# Heavy-chain substitutions in an antibody Fv against a nucleotidyltransferase domain

The binder covered a mostly helical face of the polymerase beta nucleotidyltransferase domain-containing protein from Oscillospiraceae. This face had a hydrophobic middle, aspartates at one end, basic residues at the other and a strand alongside.

Target sequence: MDKNEVLSLAKKYAADVRESLNVQSVILYGSQAKGNPTENSDIDIAVIVDDVSGDYLDSVALLWKLSRKVNADIEPILLTAADSDSGFLHTVRETGIAV

Starting Fv: VH: EVQLVESGGGLVQPGGSLRLSCAASGFTLSFFAMNWVRQAPGKGLEWVGEIKIELDGGTTHYAESVKGRFTISRDDSKNSLYLQMNSLKTEDTAVYYCARLVDSSRYRRYFEELLDPWGQGTTVTVSS VL: DIVMTQTPLSLSVTPGQPASISCKSSQSLLDKDGYNELNWVLQKPGQSPQRLIYEASNRLSGVPDRFSGSGSGTDFTLKISRVEAEDVGVYYCMQSLTRLTFGQGTKLEIK

Co-folded model of the target and the binder:
């Protein structure tokens, strides 16, 4: 799958997510964003929200459900304000592609 | 406030049937694998069965002691889980719990935030 | 099915003293990613069960740090560093590698 196809899938996924959640940003990250994917690389997508009411695992489950509707290679991760001290969120924002 | 509430227990004769319900609030029940667990009077916990999410095939699995007699189902429109119990035996006398017990493959990162709900239980007594 | 064997089946502990519960599985509980699918569940008197520990050693939210789990493969231990009155109940190990199975339970009492 070439880079333009990956970016198109990521943008489609981001649109579906925005219809279901109040997101701060959606970021394609990992090897696809860096431009060094292998044949078996996943499409890593971070979904960043300010807050989640109720059980946030419900939102995680929704992200997985939506990924199946778009492409099975999409691997979503939910990030919240609680992740602001995490080196992972910093890396995602510095190396990823906002979609 | 994640909650599970069982209902539908009661007294039934051997060979009879009951249908237990488990109503979920605070989360979307169909997004998670769900389990039934029972506890006979004065005994330990015994797994009864599970229903998996559609992403994992949507299949049901049962303990050998209940296989062929019990059926697990869910109704998304009511956010509810069911246990249909047929051909009941005195050995089926127990408190029945429903539980959300998420697996670690998709949720390990989130376990520090995890609420792991069990219902309060509903009592089934099978006696002649 | 994976058989789970707990020892002891009963403990009577003076408040402030430690407690230790052993759990042995009939086969390894390591999953394909190297995680132990072993859980500890507590049922307090008159209450529903609650999971305390997942993946052998990780506490769920709200579980006091006096509870610690350890072990790998087939041999696991739950320790309570200083038993409090609120810790009374029945403790179960539960494997989640395959279809769930429980140990027999260990009843913890205060003497």
């Amino acid at each position: 799958m070439d880079k333009n196809e990956v970016l198109s899938l990521a943008k489609k996924y981001a649109a579906d997510v925005r219809e279901s959640l109040n997101v701060q940003s959606v970021i394609l990250y990992g090897s696809q964003a860096k431009g060094n994917p292998t044949e078996n690389s996943d499409i890593d997508i971070a979904v960043i929200v300010d807050d989640v009411s109720g059980d946030y695992l419900d939102s995680v489950a929704l992200l997985w459900k939506l990924s199946r509707k778009v492409n099975a290679d999409i691997e979503p991760i939910l990030l919240t304000a609680a992740d602001s001290d995490s080196g992972f969120l910093h890396t995602v924002r510095e190396t990823g592609i906002a979609v | 406030e994640v909650q599970l509430v069982e209902s539908g227990g009661g007294l039934v004769q051997p060979g009879g049937s009951l249908r237990l319900s488990c109503a979920a609030s605070g989360f979307t029940l169909s997004f998670f694998a769900m389990n039934w667990v029972r506890q006979a009077p004065g005994k330990g916990l015994e797994w009864v069965g599970e229903i998996k999410i559609e992403l994992d095939g949507g299949t049901t699995h049962y303990a050998e002691s209940v296989k062929g007699r019990f059926t697990i189902s869910r109704d998304d429109s009511k956010n509810s889980l069911y246990l249909q119990m047929n051909s009941l035996k005195t050995e089926d006398t127990a408190v029945y719990y429903c539980a959300r017990l998420v697996d670690s493959s998709r949720y390990r990162r989130y376990f520090e935030e995890l609420l792991d709900p069990w219902g309060q239980g509903t009592t089934v007594t099978v006696s002649s | 099915d994976i058989v789970m064997t707990q020892t002891p089946l009963s403990l009577s502990v003076t408040p402030g003293q430690p407690a230790s519960i052993s759990c042995k599985s009939s086969q390894s509980l390591l999953d394909k990613d190297g995680y132990n699918e072993l859980n500890w569940v507590l049922q307090k008197p008159g209450q529903s069960p609650q999971r305390l520990i997942y993946e052998a050693s990780n506490r769920l939210s709200g579980v006091p740090d006096r509870f610690s789990g350890s072990g790998s493969g087939t041999d696991f231990t739950l320790k309570i560093s200083r038993v409090e009155a609120e810790d009374v109940g029945v403790y179960y190990c539960m494997q989640s590698l395959t279809r769930l199975t429980f140990g027999q339970g260990t009843k913890l009492e205060i003497k």

All structures and binding outcomes here were computed, not measured. Numbering runs sequentially along each chain and follows no antibody scheme.

In the starting model, heavy CDR-H1 lay over target D58, A61, L62 and K65, while CDR-H3 spanned target Y56, L57, V60 and W64 and reached the strand at I77 and L78. Each candidate was made from the current lead and compared with it, and its substitutions were carried forward only if it took the lead.

1. Heavy E113Y replaced a glutamate that rested against target Y56. Predicted affinity rose, and this candidate became the current lead. The tyrosine met the same residue, probably offering its ring a better packing partner than a carboxylate had.

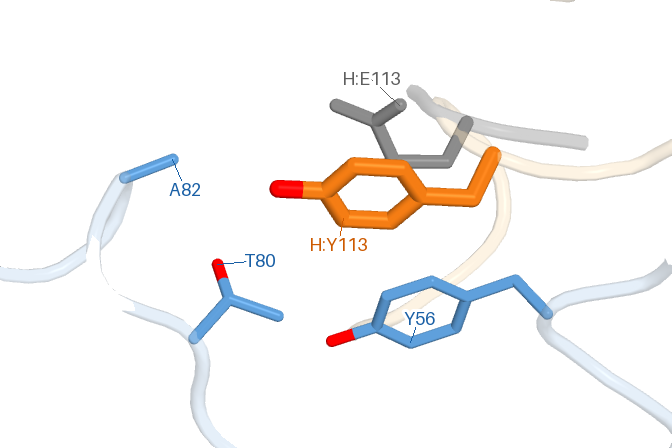
Heavy E113Y is shown near target Y56, T80 and A82, with the old side chain gray, the new one orange and target residues blue. The close-ups each come from a single predicted structure, whose polar contacts are dashed; the discussion ignores those that don't recur across predictions.

2. Heavy F31E+Y107V+Y110L changed three aromatics, which respectively touched target D58, A61, L62 and K65; L57, V60 and A61; and Y56, L57, V60 and L78. The candidate came out far behind in the prediction. It could not be placed reliably on the target, plausibly because so much ring surface was removed at once.

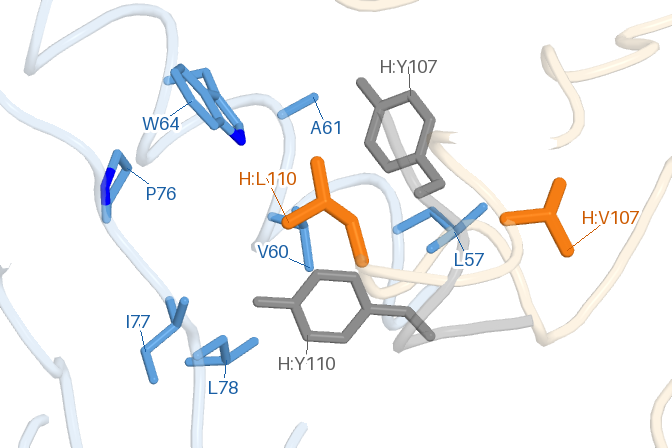
Heavy Y110L and Y107V are overlaid on the earlier pose beside target L57, V60 and L78.

3. Heavy Y110W enlarged a ring that contacted target Y56, L57, V60 and L78 and hydrogen-bonded to the L78 backbone. Predicted affinity decreased. Tryptophan lay against target Y56, V60 and I77 without that bond, suggesting that bulk could not replace a well-placed polar group.

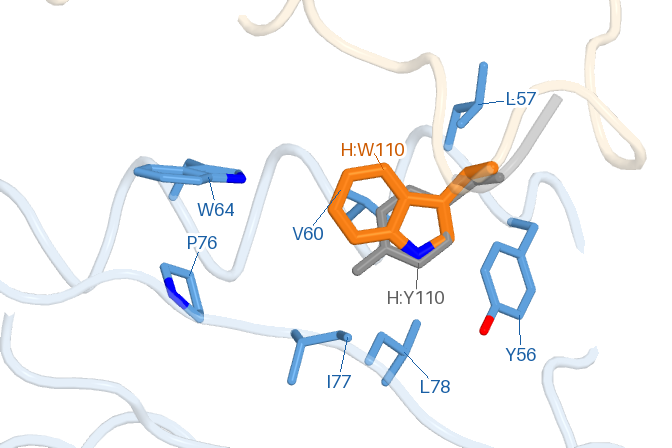
Heavy Y110W is shown among target Y56, V60, I77 and L78.

4. Heavy F31N+R109P altered the phenylalanine over target D58, A61, L62 and K65 and the arginine against target I77. The predicted effect was strongly negative, and no dependable binding geometry emerged. Either the missing ring or a proline constraining CDR-H3 could have been responsible.

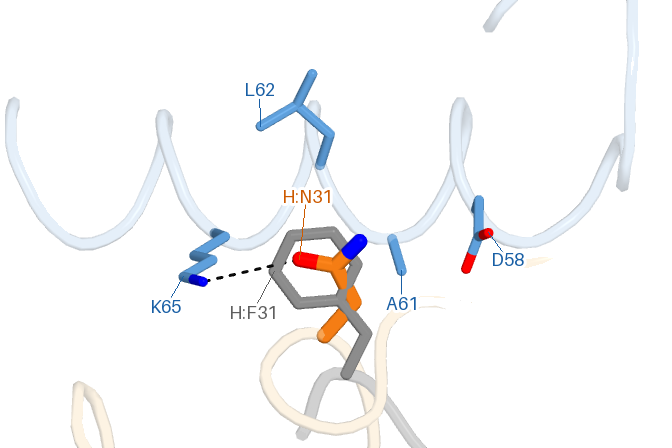
Heavy F31N appears beside target D58, A61, L62 and K65.

5. Heavy F31E+F32R put charges in place of neighbouring rings that together covered target L57, D58, A61, L62 and K65. This candidate was expected to be a much weaker binder, and its placement was uncertain. Glutamate may have been repelled by target D58, although the substitutions were not separated.

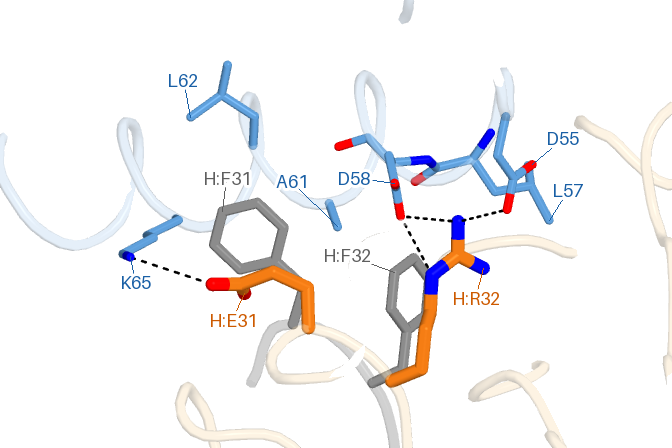
Heavy F31E and F32R are drawn with target D55, L57, D58 and A61.

6. Heavy Y110H+L115D changed the tyrosine bonded to the target L78 backbone and a leucine that grazed target D55. Predicted affinity was essentially unchanged, so the current lead stayed. Histidine kept the bond and touched target Y56, V60, I77 and L78, while the aspartate only brushed target L57. Heavy R106 gained a backbone hydrogen bond with target W64 and heavy V102 lost contact with target L57, changes that may have offset each other.

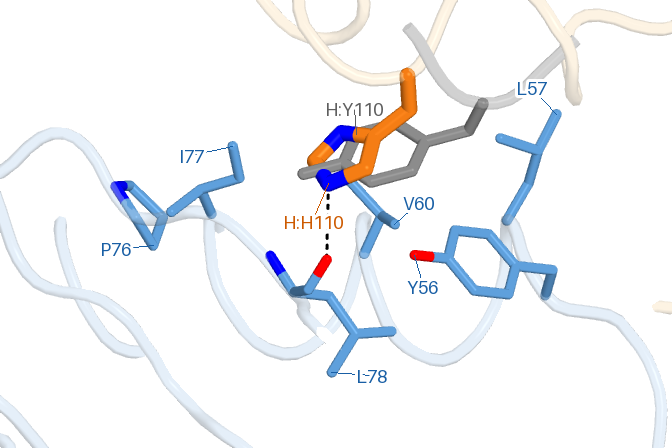
Heavy Y110H is shown with target Y56, V60, I77 and L78.

7. Heavy I53D+Y110H paired the same replacement of the strand-bonded tyrosine with a change at a CDR-H2 isoleucine that had no stable target contact. The candidate came out ahead in the prediction and took the lead. Histidine again bonded to the target L78 backbone and lay against Y56, V60 and I77. Heavy D53 found no lasting partner, so direct contacts did not explain the difference from candidate 6.

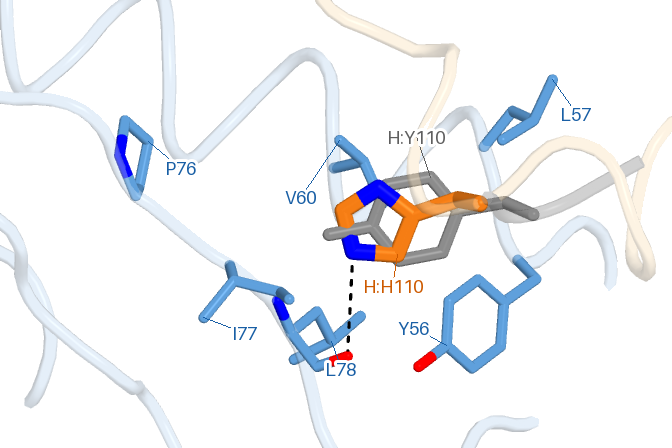
Heavy Y110H appears among target Y56, L57, V60 and L78.

8. Heavy T28N+F32I replaced a threonine hydrogen-bonded to target D58 and a ring on target L57, D58 and A61. Predicted affinity fell sharply. The modelled complex was too uncertain to read, but polar and nonpolar contacts around target D58 may have been disturbed together.

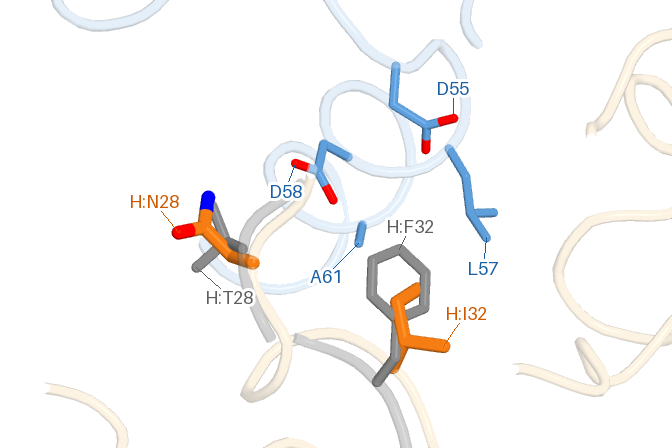
Heavy T28N and F32I are shown near target D55, L57, D58 and A61.

9. Heavy R106L+H110V removed an arginine lying on target W64 and the histidine bonded to target L78. A far weaker binder was expected, with no trustworthy pose. Valine cannot form a side-chain hydrogen bond and leucine lacks arginine's reach, so both may have contributed.

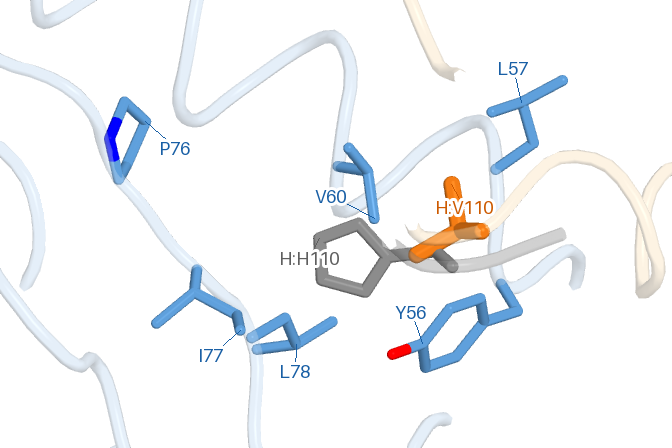
Heavy H110V is drawn beside target Y56, V60, I77 and L78.

10. Heavy R106H changed only that arginine, which packed against target W64 and made a backbone hydrogen bond with it, close to the like-charged target R68. Predicted affinity decreased steeply. Histidine preserved both interactions with target W64, though heavy L55 lost contact with target K65. Arginine's long, cationic side chain may have suited the indole ring well enough to outweigh the nearby repulsion.

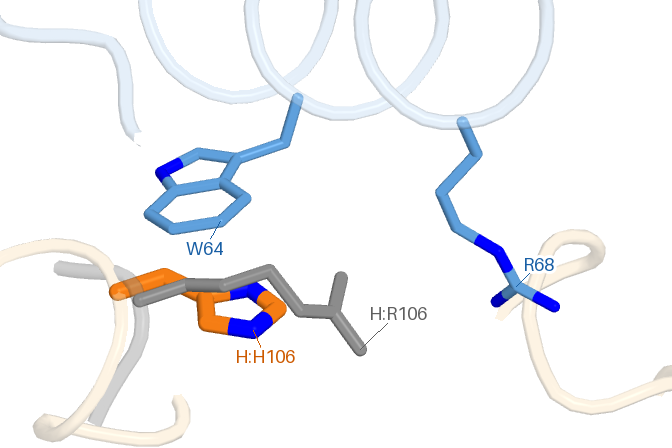
Heavy R106H is shown with target W64 and R68.

11. Heavy G26P+L55A+R106M altered a glycine skimming target D55, a leucine across target W64, K65 and R68, and the arginine on target W64. The prediction put this candidate far behind and gave it no reliable placement. Weakening two contacts around target W64 was a plausible cause, though proline could also have distorted CDR-H1.

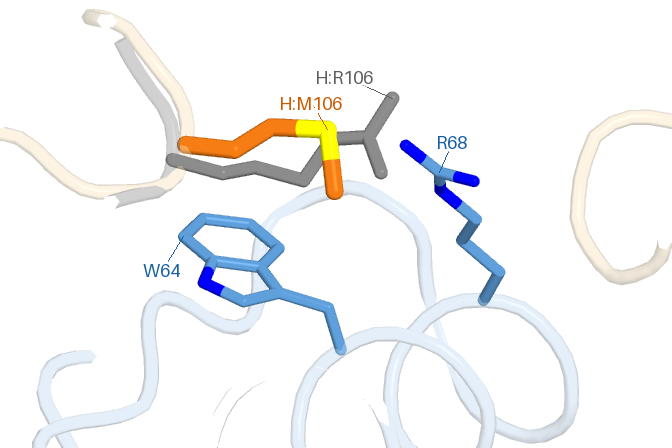
Heavy R106M appears next to target W64 and R68.

12. Heavy F31Y+F32R changed the ring on target D58, A61, L62 and K65 and its neighbour on target L57, D58 and A61. Predicted affinity increased, making this the current lead. Tyrosine retained its predecessor's contacts, and arginine formed a salt bridge with target D55 while still touching L57. Heavy Y107 also reached target W64, and heavy V102 left target L57. Candidate 5 had carried the same arginine, which pointed to its glutamate as the likelier problem.

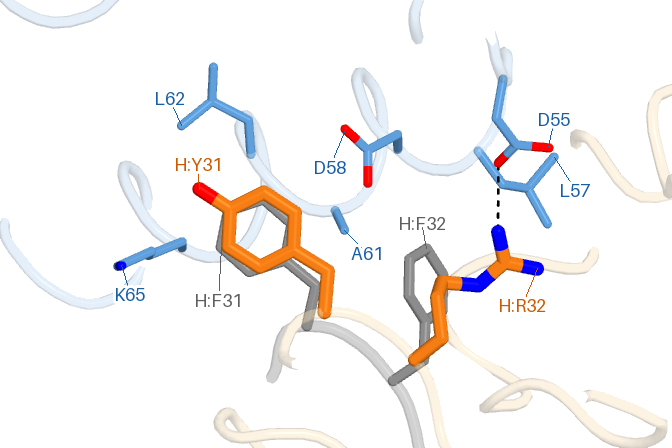
Heavy F31Y and F32R are drawn with target D55, L57, D58 and K65.

13. Heavy R106S+L114M replaced the arginine on target W64 and a leucine in marginal contact with target L57. The predicted effect was negative and large. No convincing pose remained, perhaps because serine was too short to cover the tryptophan, though methionine's share was unknown.

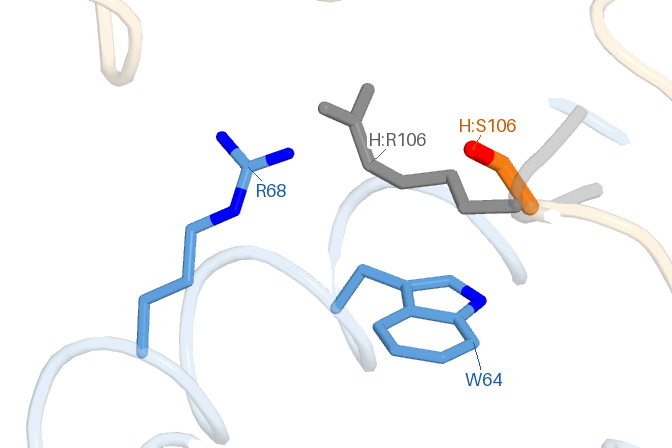
Heavy R106S is shown beside target W64 and R68.

14. Heavy F27I+L55F exchanged a ring on target D55 and the leucine on target W64, K65 and R68. Predicted affinity fell a long way. Isoleucine kept its contact, while phenylalanine touched target K65 and R68 but no longer W64. A poorer fit there may have outweighed a new salt bridge between heavy R32 and target D58.

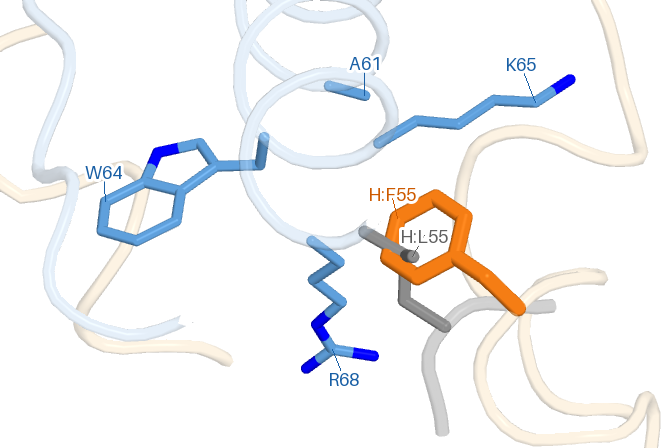
Heavy L55F appears with target A61, W64, K65 and R68.

15. Heavy R32F reverted the arginine that paired with target D55 and touched L57. The candidate came out behind in the prediction. Phenylalanine covered target L57, D58 and A61 again, heavy V102 returned to target L57, and heavy Y107 left target W64. This single change favored arginine in that background, probably for its salt bridge.

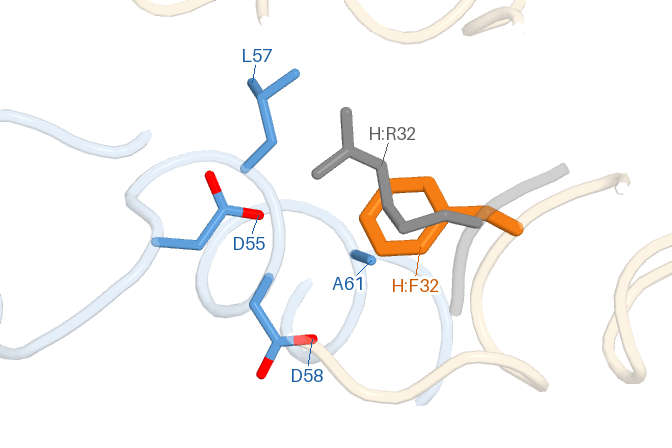
Heavy R32F is drawn near target D55, L57, D58 and A61.

16. Heavy R32F+Y107F+L115D changed the arginine paired with target D55, a tyrosine on target V60, A61 and W64, and a leucine just reaching target D55. The predicted effect was positive, and the candidate became the current lead. Heavy F107 lay on target L57, V60 and A61, heavy F32 resumed its earlier contacts, and heavy D115 had no persistent partner. Heavy F27 and V102 gained contacts with target D58 and L57, respectively. Given candidate 15, the gain belonged to Y107F, L115D or both; a ring without a hydroxyl may have better suited the nonpolar patch.

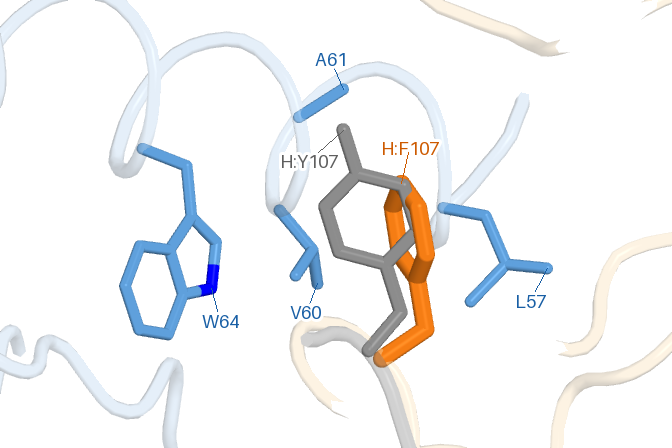
Heavy Y107F is shown against target L57, V60, A61 and W64.

17. Heavy F107Y+L114V restored the hydroxyl to the ring on target L57, V60 and A61 and shortened a leucine that grazed L57. Predicted affinity decreased greatly. Tyrosine kept the same partners and valine packed against target L57, so the contacts did not account for the loss. A buried hydroxyl or an altered loop shape were possible causes.

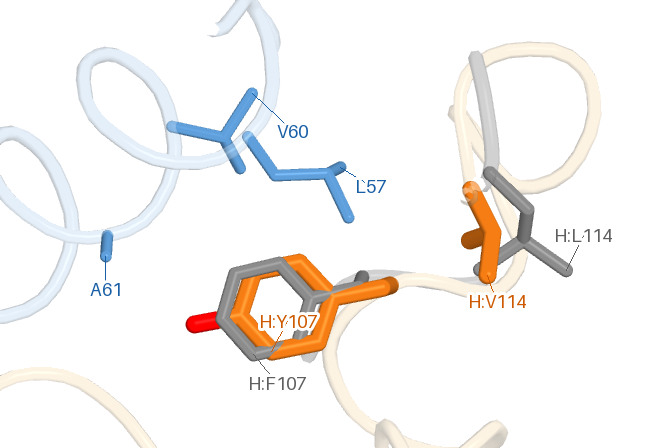
Heavy F107Y and L114V appear beside target L57, V60 and A61.

18. Heavy Y31N+L101F+R106K replaced the ring over target D58, A61, L62 and K65, a leucine without a regular target contact, and the arginine on target W64. The result was expected to be a weaker binder. Asparagine hydrogen-bonded to target D58 and K65 and touched A61, phenylalanine found no steady partner, and lysine kept the W64 interactions. Heavy D56 gained a salt bridge with target R68, while heavy F27 left target D58. The added polar contacts apparently did not repay the lost packing, although no substitution was isolated.

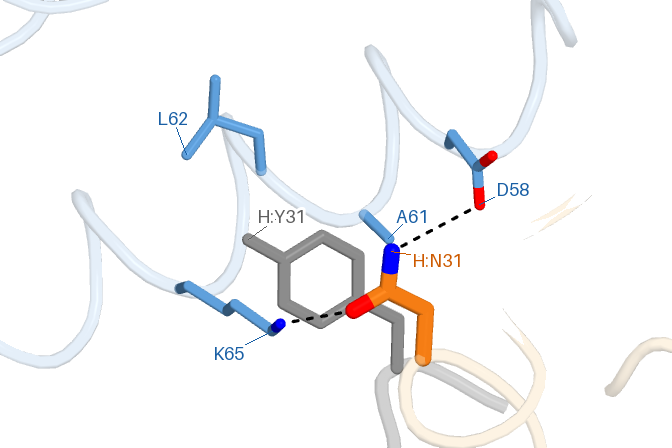
Heavy Y31N is drawn with target D58, A61, L62 and K65.

Candidate 16 was the best overall, differing from the start by heavy F31Y+I53D+Y107F+Y110H+E113Y+L115D. Its predicted affinity was far higher than the start's, and its interface was modelled with confidence.

Final Fv: VH: EVQLVESGGGLVQPGGSLRLSCAASGFTLSYFAMNWVRQAPGKGLEWVGEIKDELDGGTTHYAESVKGRFTISRDDSKNSLYLQMNSLKTEDTAVYYCARLVDSSRFRRHFEYLDDPWGQGTTVTVSS VL: DIVMTQTPLSLSVTPGQPASISCKSSQSLLDKDGYNELNWVLQKPGQSPQRLIYEASNRLSGVPDRFSGSGSGTDFTLKISRVEAEDVGVYYCMQSLTRLTFGQGTKLEIK

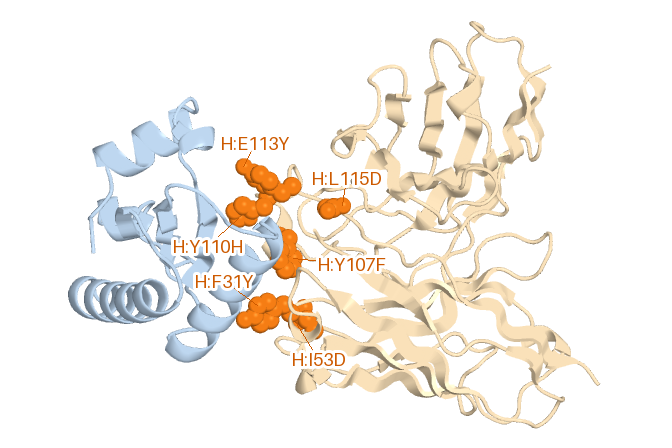
The final complex is shown with the target pale blue, the binder pale orange and side chains that differ from the start as orange spheres.

The predictions favored an interface carried by the heavy chain, with aromatic rings along the target helix: tyrosine or phenylalanine at heavy 31, phenylalanine at heavy 107 over target L57, V60 and A61, and tyrosine at heavy 113 against target Y56. Heavy 110 suited histidine or tyrosine, either of which could hydrogen-bond to the target L78 backbone. At the acidic end, heavy T28 and R100 engaged target D58 and D55. Heavy 32 accepted phenylalanine or arginine; arginine was ahead in the direct comparison but was not tried in the final background. At the basic end, the predictions favored keeping heavy R106 and L55 on target W64.

They disfavored tryptophan at heavy 110 and histidine at heavy 106. Every other candidate that replaced heavy R106, or removed the ring at heavy 31 or 110, also came out behind in the prediction, though always with accompanying substitutions.